The target was vacuolar ATP synthase subunit F from Microsporidia: MDNRTRIGIIGDEETLTGFLIAGVENTHDNPNLIQVASATSEDDLRRAFYSLTSREDLAIVLVCDFAAEKLKDEIDTYKEIVPAILVIASKNKYT

We started from this antibody Fv, numbered sequentially along each chain: VH: QVQLVQSGAEVKKPGASVKVSCKAFGYSEDKRQVHWVRQAPGQGLEWVGWISPKKGETNYAQKFQGRVTMTRDTSISTAYMELSRLRSDDTAVYYCARPLKGFRFIAIWGQGTMVTVSS VL: DIQMTQSPSSVSASVGDRVTIACRASESISNYLNWYQQRPGKAPQLLIYALIVPQSGVPSRFSGSGSGTDFTLTINSLQPEDFATYYCQQKQRPVGTFGGGTKLEIK

Folding the sequences together gives this model.
């Protein structure tokens, strides 16, 4: 809640690039933008989700639709009010 | 990288107070919570509390409520922990520690300060 | 404050063994559970945070698991550098508390 001024993103390279161009900052020493692809393992996706949802400086975590499909159980059992989880369409869908 | 350097060892009598300092060095700005954790000789880690960069916000373990005061002077990147009414069972190494940006958990630790309380 | 109970207090094992260390919370917590490694004479170091996420540089033989009140740290194929004391910590509440520690000794 306090100092939750950033967003987290789990998404493909093109989606992350779009947010970077729009002025979203990626923290150097603790990245809040995490690049994933359709080949990314469920374990790596789960670790990304837990890492971002445990941060105190995020208001929202955006999850690209292809990643959200693999994170369905984690998202469905997520009970915290903040950061909020929002599923977004990716610019490029990898299957 | 960020480094935490603590003040030197202290020997105190029961009933006295001790104030331990923790100065941050490095290129990154130290705007995060500072945690304090102690470890009695041969014993485990015991969380004492933290102080936030927000004005006046502190959280102390219930065991230390009323005896501990944590402060910071951000102009010199230094945090302080003061423990009053010392008892022999307060003898411990006191660590300061800082989370990485955006996290609730400790990642970077100071070298520790031995506080010995003896008659 | 949430109390954390760690077991066993010590364990003897050989290089190559698989070891599990248990941590129990006095009330249910979510993924705000950390594991620290402390080698003799050194400050503790973060090993695993947010239940399952390894800190940078932590070997893959370390893993965290659990839910509710029951959590485990697993070390597969012990190495000589793994003989240390391990602590869990909850950060579900603003007042973070540690388990009592598990000393892992060479057999």
């Amino acid at each position: 809640m306090d100092n939750r001024t950033r967003i987290g993103i789990i998404g493909d390279e093109e989606t992350l690039t779009g947010f970077l161009i729009a002025g979203v900052e990626n923290t150097h020493d603790n990245p809040n933008l995490i690049q994933v692809a359709s080949a990314t393992s469920e374990d790596d996706l789960r670790r990304a989700f837990y890492s971002l949802t445990s941060r105190e400086d995020l208001a929202i975590v955006l999850v690209c639709d292809f990643a959200a499909e693999k994170l369905k159980d984690e998202i469905d059992t997520y009970k915290e009010i903040v950061p909020a989880i929002l599923v977004i369409a990716s610019k490029n869908k990898y299957t | 990288q960020v480094q935490l350097v603590q003040s030197g060892a202290e020997v105190k009598k029961p009933g006295a107070s001790v104030k331990v300092s923790c100065k941050a060095f490095g290129y990154s700005e130290d705007k995060r919570q500072v945690h304090w954790v102690r470890q009695a000789p041969g014993q485990g880690l015991e969380w004492v509390g933290w102080i936030s960069p927000k004005k006046g916000e502190t959280n102390y373990a219930q065991k230390f409520q009323g005896r501990v005061t944590m402060t910071r002077d951000t102009s010199i990147s230094t945090a302080y922990m003061e423990l009053s009414r010392l008892r022999s069972d307060d003898t411990a190494v006191y660590y300061c520690a800082r989370p990485l940006k955006g996290f609730r958990f400790i990642a970077i630790w100071g070298q520790g300060t031995m506080v010995t309380v003896s008659s | 404050d949430i109390q954390m109970t760690q077991s066993p207090s010590s364990v003897s094992a050989s290089v190559g063994d698989r070891v599990t260390i248990a941590c129990r919370a006095s009330e249910s917590i979510s993924n705000y559970l950390n594991w620290y490694q402390q080698r003799p004479g050194k400050a503790p170091q973060l090993l695993i945070y947010a239940l399952i996420v390894p800190q940078s540089g932590v070997p893959s033989r370390f893993s965290g698991s659990g839910s509710g009140t029951d959590f485990t740290l697993t070390i597969n194929s012990l190495q000589p550098e793994d003989f240390a004391t391990y602590y869990c910590q909850q950060k579900q509440r603003p007042v973070g508390t540690f388990g009592g520690g598990t000393k892992l000794e060479i057999k």

Every structure and binding outcome here was computed, and none was measured.

Our first round was VL V53T, which, when placed in the starting design, shifted predicted binding very unfavorably. VL Val53, in CDR-L2, had rested against the target's helical residues Arg47 and Ser51. With threonine, no reliable binding pose emerged. The two side chains are nearly the same shape, so the likely cost was trading a methyl for a hydroxyl in a packed spot. The starting design remained our best so far, which I'll call the template.

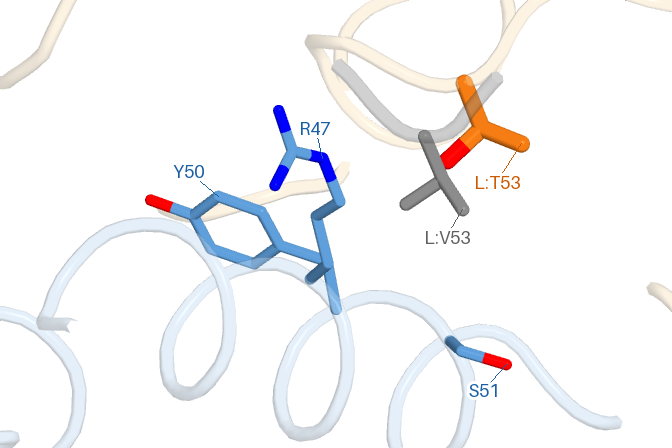
Here is VL V53T beside target Arg47, Tyr50 and Ser51, with the old side chain gray, the new one orange and the target's residues blue. Here and below, any dashes link polar atoms that lie close in one sampled model; the text goes by what most predictions agree on, which may be fewer bonds.

In round two, what VL N31D did to predicted binding was weaken it greatly. VL Asn31, in CDR-L1, had lain against target Tyr50, and the aspartate variant could not be placed with confidence. A negative charge was plausibly a poor neighbor for that aromatic ring. We kept the asparagine.

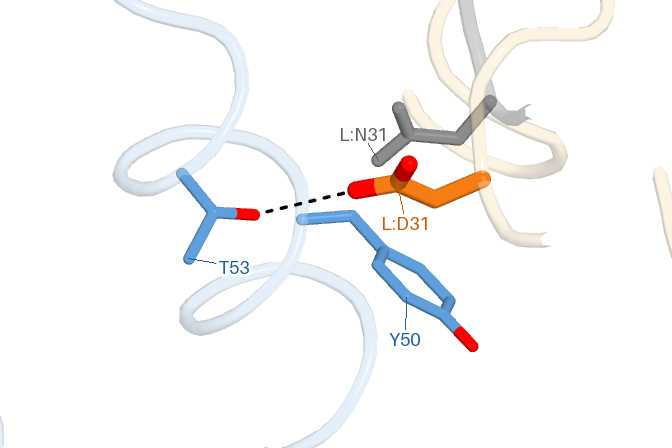
This is VL N31D, with target Tyr50 and Thr53.

Round three, VH R104S, rendered the binder far more potent in its predicted binding. VH Arg104, in CDR-H3, had packed against target Glu56 and formed a salt bridge with it. Serine hydrogen-bonded to the same glutamate instead, including through the backbone. You might have expected the salt bridge to be worth more, but the small side chain probably let the loop settle into a better fit. This variant became the template.

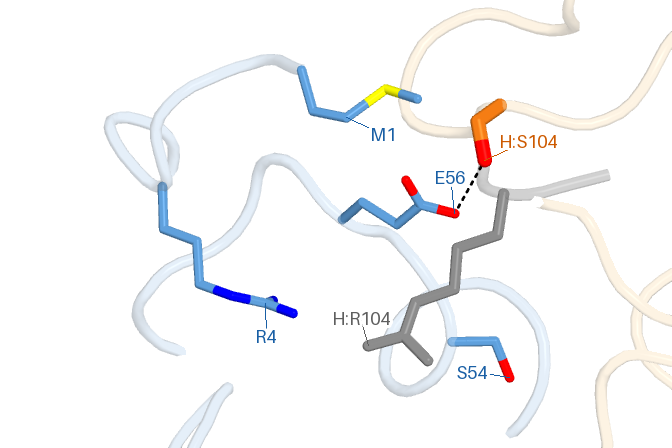
Here you see VH R104S among target Met1, Arg4, Ser54 and Glu56.

In round four, the binder was altered by VH K101L, and its modelled grip was thereby loosened a great deal. VH Lys101, in CDR-H3, had sat near the like charge of target Arg6, but it had also packed against target Thr27 and made a backbone hydrogen bond to target Asn30. With leucine, the binder took a different pose, in which the new side chain met target Pro31. Removing the charge apparently did not make up for putting a purely hydrophobic group in polar surroundings. The template stood.

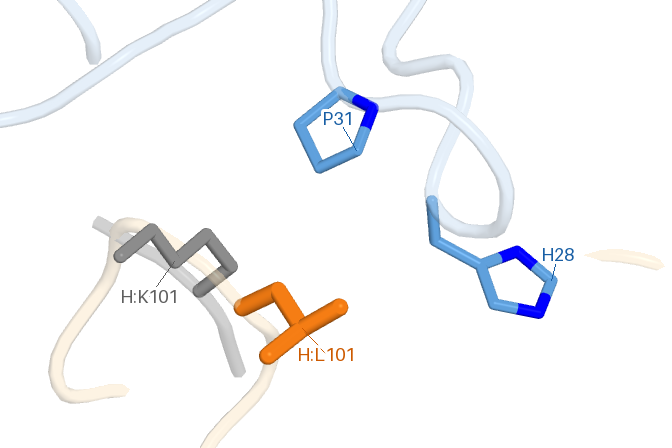
VH K101L appears with target His28 and Pro31, the old binder laid onto the new pose.

If VH G102A was made, as in round five, the binder was expected to bind far worse. VH Gly102, in CDR-H3, had formed a hydrogen bond with target Glu56, backbone to backbone. Adding just a methyl left no convincing pose. I would infer that this close approach needed either glycine's small size or its unusual backbone freedom. Glycine stayed.

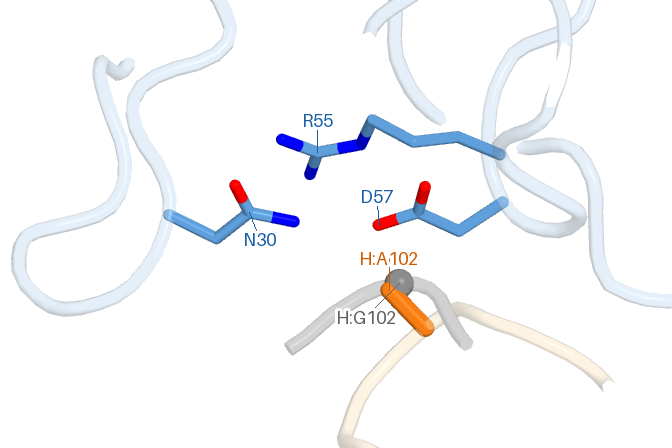
This view shows VH G102A with target Asn30, Arg55 and Asp57.

In round six, VL R93Y, when placed in the template, shifted computed binding sharply for the worse. VL Arg93, in CDR-L3, had made no consistent contact with the target, yet the tyrosine variant had no dependable pose. The contacts did not explain this loss, and the mutation was dropped.

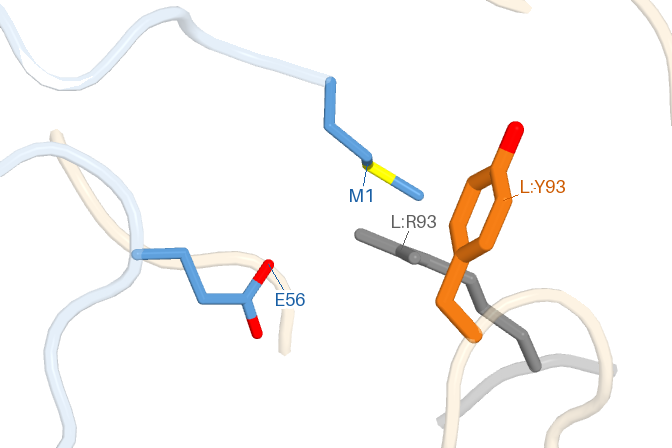
VL R93Y is shown with target Met1 and Glu56, the variant laid onto the earlier design's pose.

What VL Q92Y did to predicted binding in round seven was weaken it severely. Neither glutamine nor tyrosine at this CDR-L3 position held a lasting contact, but the pose moved. VH Phe103 gained packing against target Asn30, as did VH Ser104 against target Glu56, and VL Tyr32 gained a hydrogen bond to target Glu80. Meanwhile, VH Lys101 left target Arg6 and Thr27, and VH Ser104 lost its backbone hydrogen bond to target Glu56. The damage therefore seemed indirect, perhaps from unseating CDR-H3. We kept the glutamine.

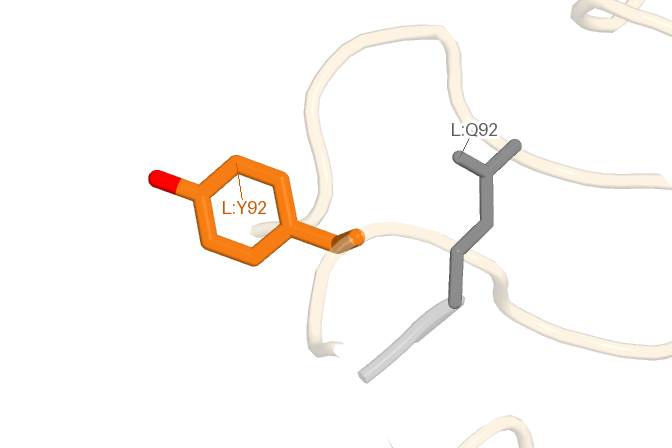
This is VL Q92Y, with the old binder laid onto the new pose and no target residue near enough to draw.

Round eight, VH S104Y, rendered the binder much less potent in its modelled binding. VH Ser104 had supplied hydrogen bonding to target Glu56, and with tyrosine the binder found no trustworthy placement. Tyrosine also has a hydroxyl, but carries it at the far end of a bulky ring. Together with the arginine result, this suggested a site suited to something small. Serine stayed.

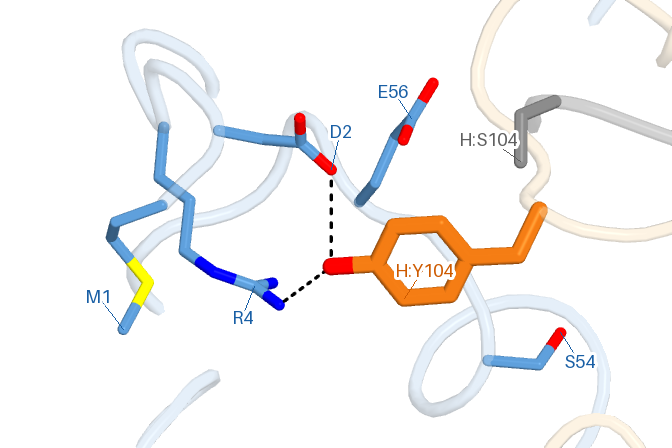
Here is VH S104Y, with target Met1, Asp2, Arg4, Ser54 and Glu56.

In round nine, the binder was altered by VH G102Y, which loosened its predicted grip. Glycine's backbone bond to target Glu56 gave way to tyrosine packing against target Pro31, Ile34 and Gln35 in a shifted pose. VH Lys101 also moved away from target Arg6 and lost its contacts with target Thr27 and Asn30. The new packing may explain why this cost less than alanine, but the template kept its glycine.

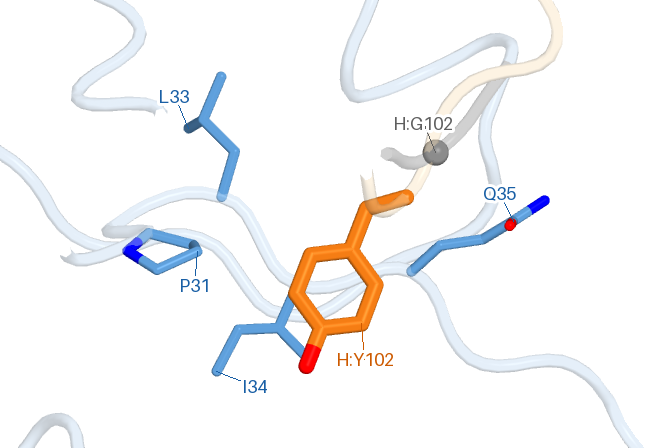
VH G102Y is drawn with target Pro31, Leu33, Ile34 and Gln35, the old binder laid onto the new pose.

With VH K101Q made in round ten, the binder was predicted to bind better. Glutamine preserved lysine's packing against target Thr27 and the backbone hydrogen bond to target Asn30, and it added packing against that asparagine. It also removed the positive charge near target Arg6. Leucine had removed that charge too, so the advantage probably lay in being neutral while staying polar. This mutation joined VH R104S in the template.

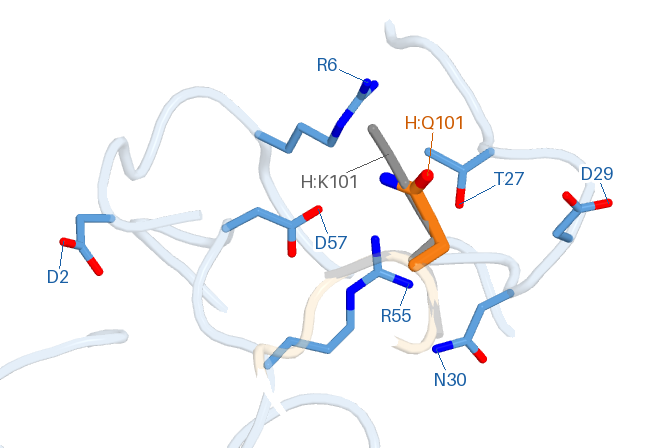
Here you see VH K101Q among target residues including Arg6, Thr27, Asn30 and Asp57.

In round eleven, VH G102H, when placed in the template, shifted modelled binding very unfavorably. Where glycine had bonded to the backbone of target Glu56, histidine yielded no credible complex. Alanine, tyrosine and histidine had now all fallen short, which suggested that this part of the loop tolerated side chains poorly. The template was unchanged.

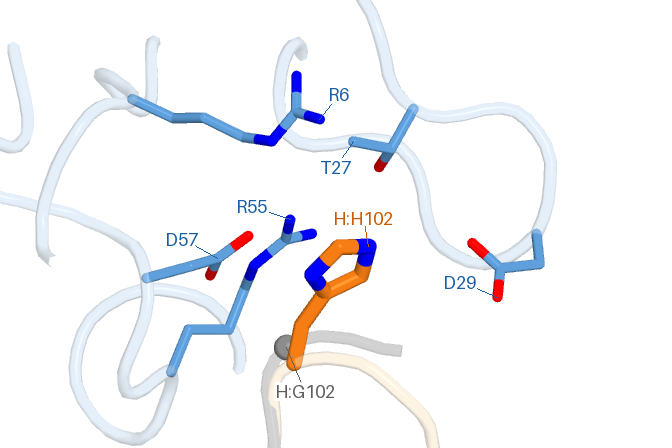
This view shows VH G102H with target Arg6, Thr27, Asp29, Arg55 and Asp57.

What VL Y32T did to predicted binding in round twelve was leave it about as it was. VL Tyr32, in CDR-L1, had leaned on target Ser54, whereas the shorter threonine made no persistent contact. That bit of packing apparently contributed little. With no clear gain, we kept the tyrosine.

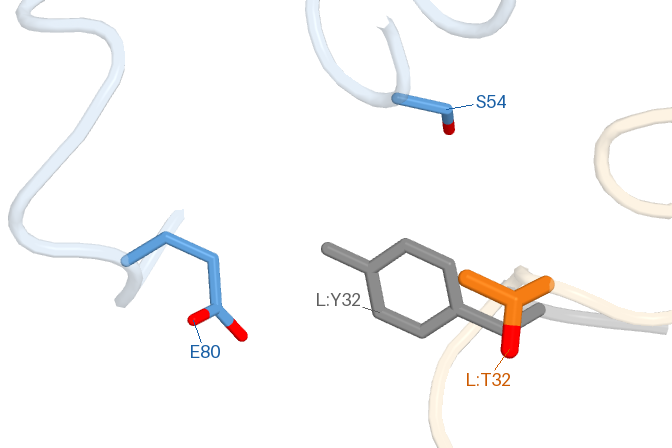
Here is VL Y32T, with target Ser54 and Glu80.

Round thirteen, VL N31Y, rendered the binder more potent in its computed binding. Like asparagine, tyrosine packed against target Tyr50, and it also reached target Thr53 with a hydrogen bond. Some packing was lost elsewhere, between VL Val53 and target Tyr50 and between VL Pro54 and target Arg47. A neutral ring tipped with a hydroxyl seemed to suit this helical surface better than the short amide or the charged aspartate. The mutation entered the template.

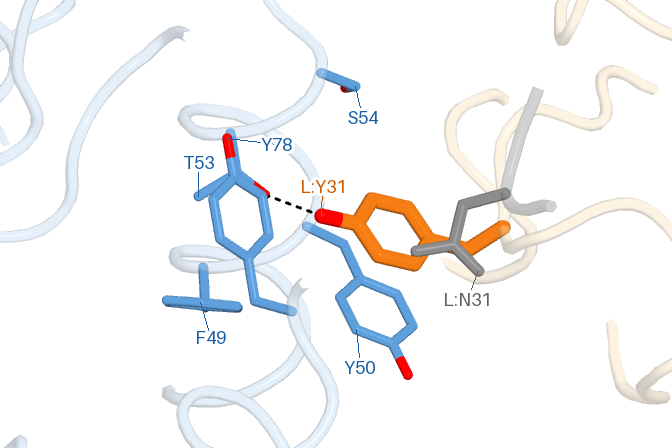
VL N31Y appears with target Phe49, Tyr50, Thr53, Ser54 and Tyr78.

In round fourteen, the binder was altered by VH S28D, and its predicted grip stayed much as it was. VH Ser28, in CDR-H1, had hydrogen-bonded to target Asp29. Aspartate held no stable contact, as you might expect of two negative neighbors. The lost bond was presumably a minor one, and the template kept its serine.

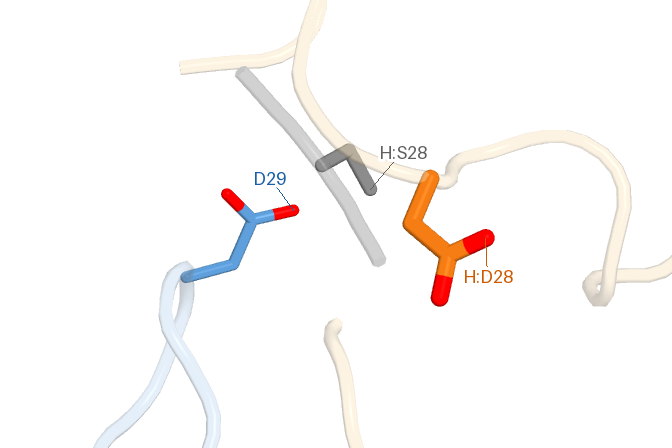
This is VH S28D, with target Asp29.

If VL K91E was made, as in round fifteen, the binder was expected to bind worse. VL Lys91, in CDR-L3, had only grazed target Glu56, and glutamate merely brushed target Ser54. Elsewhere, VH Arg32 gained a salt bridge with target Asp2, VH Gln101 a hydrogen bond to target Asp57, and VL Tyr31 packing against target Ser54. Those gains did not account for the decline, though reversing a charge near target Glu56 may have been unfavorable. Lysine stayed.

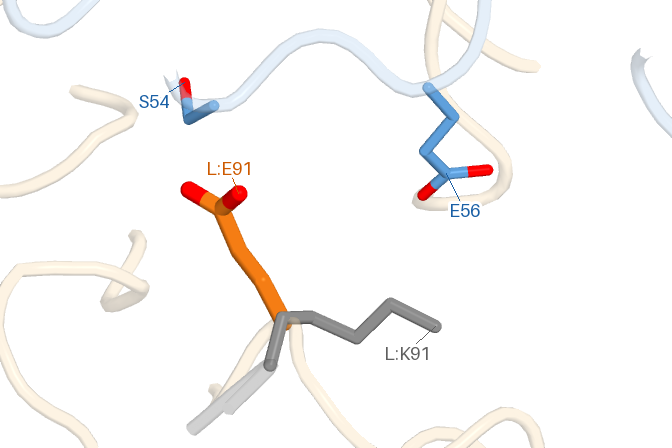
Here you see VL K91E with target Ser54 and Glu56.

So the best design overall carried VH R104S, VH K101Q and VL N31Y. It was predicted to bind far better than the start, with a confidently modelled interface.

Its sequence was: VH: QVQLVQSGAEVKKPGASVKVSCKAFGYSEDKRQVHWVRQAPGQGLEWVGWISPKKGETNYAQKFQGRVTMTRDTSISTAYMELSRLRSDDTAVYYCARPLQGFSFIAIWGQGTMVTVSS VL: DIQMTQSPSSVSASVGDRVTIACRASESISYYLNWYQQRPGKAPQLLIYALIVPQSGVPSRFSGSGSGTDFTLTINSLQPEDFATYYCQQKQRPVGTFGGGTKLEIK

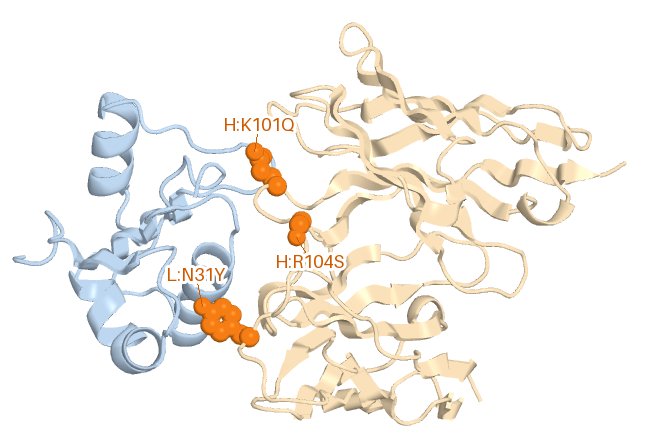
This is the whole final complex, with the target pale blue, the binder pale orange and the side chains that differ from the start as orange spheres.

What, then, did this target want from a binder? Against its loops, the predictions favored a closely fitting CDR-H3: neutral, polar glutamine at VH 101 for target Thr27 and Asn30, glycine at VH 102 for the backbone of target Glu56, and small, hydrogen-bonding serine at VH 104 for that same glutamate. Around these, VH Leu100 packed against target Asn30, VH Phe103 against target Ser54 and Arg55, and VH Tyr27 against target His28, while VH Arg32 paired with target Asp29, although none of those was tested by mutation.

Along the target's helix, the predictions favored tyrosine at VL 31 for target Tyr50 and Thr53, and nonpolar valine at VL 53 for target Arg47 and Ser51. The untested VL Tyr49, Ala50 and Ile52 completed that surface. VL 32 and VH 28 each tolerated the one substitution tried.

The predictions argued against replacing VH Gly102, against bulk at VH 104, and against leucine or a positive charge at VH 101. They also disfavored aspartate at VL 31, threonine at VL 53, and every change tried at VL 91 to 93, where residues with little or no direct contact still mattered to predicted binding.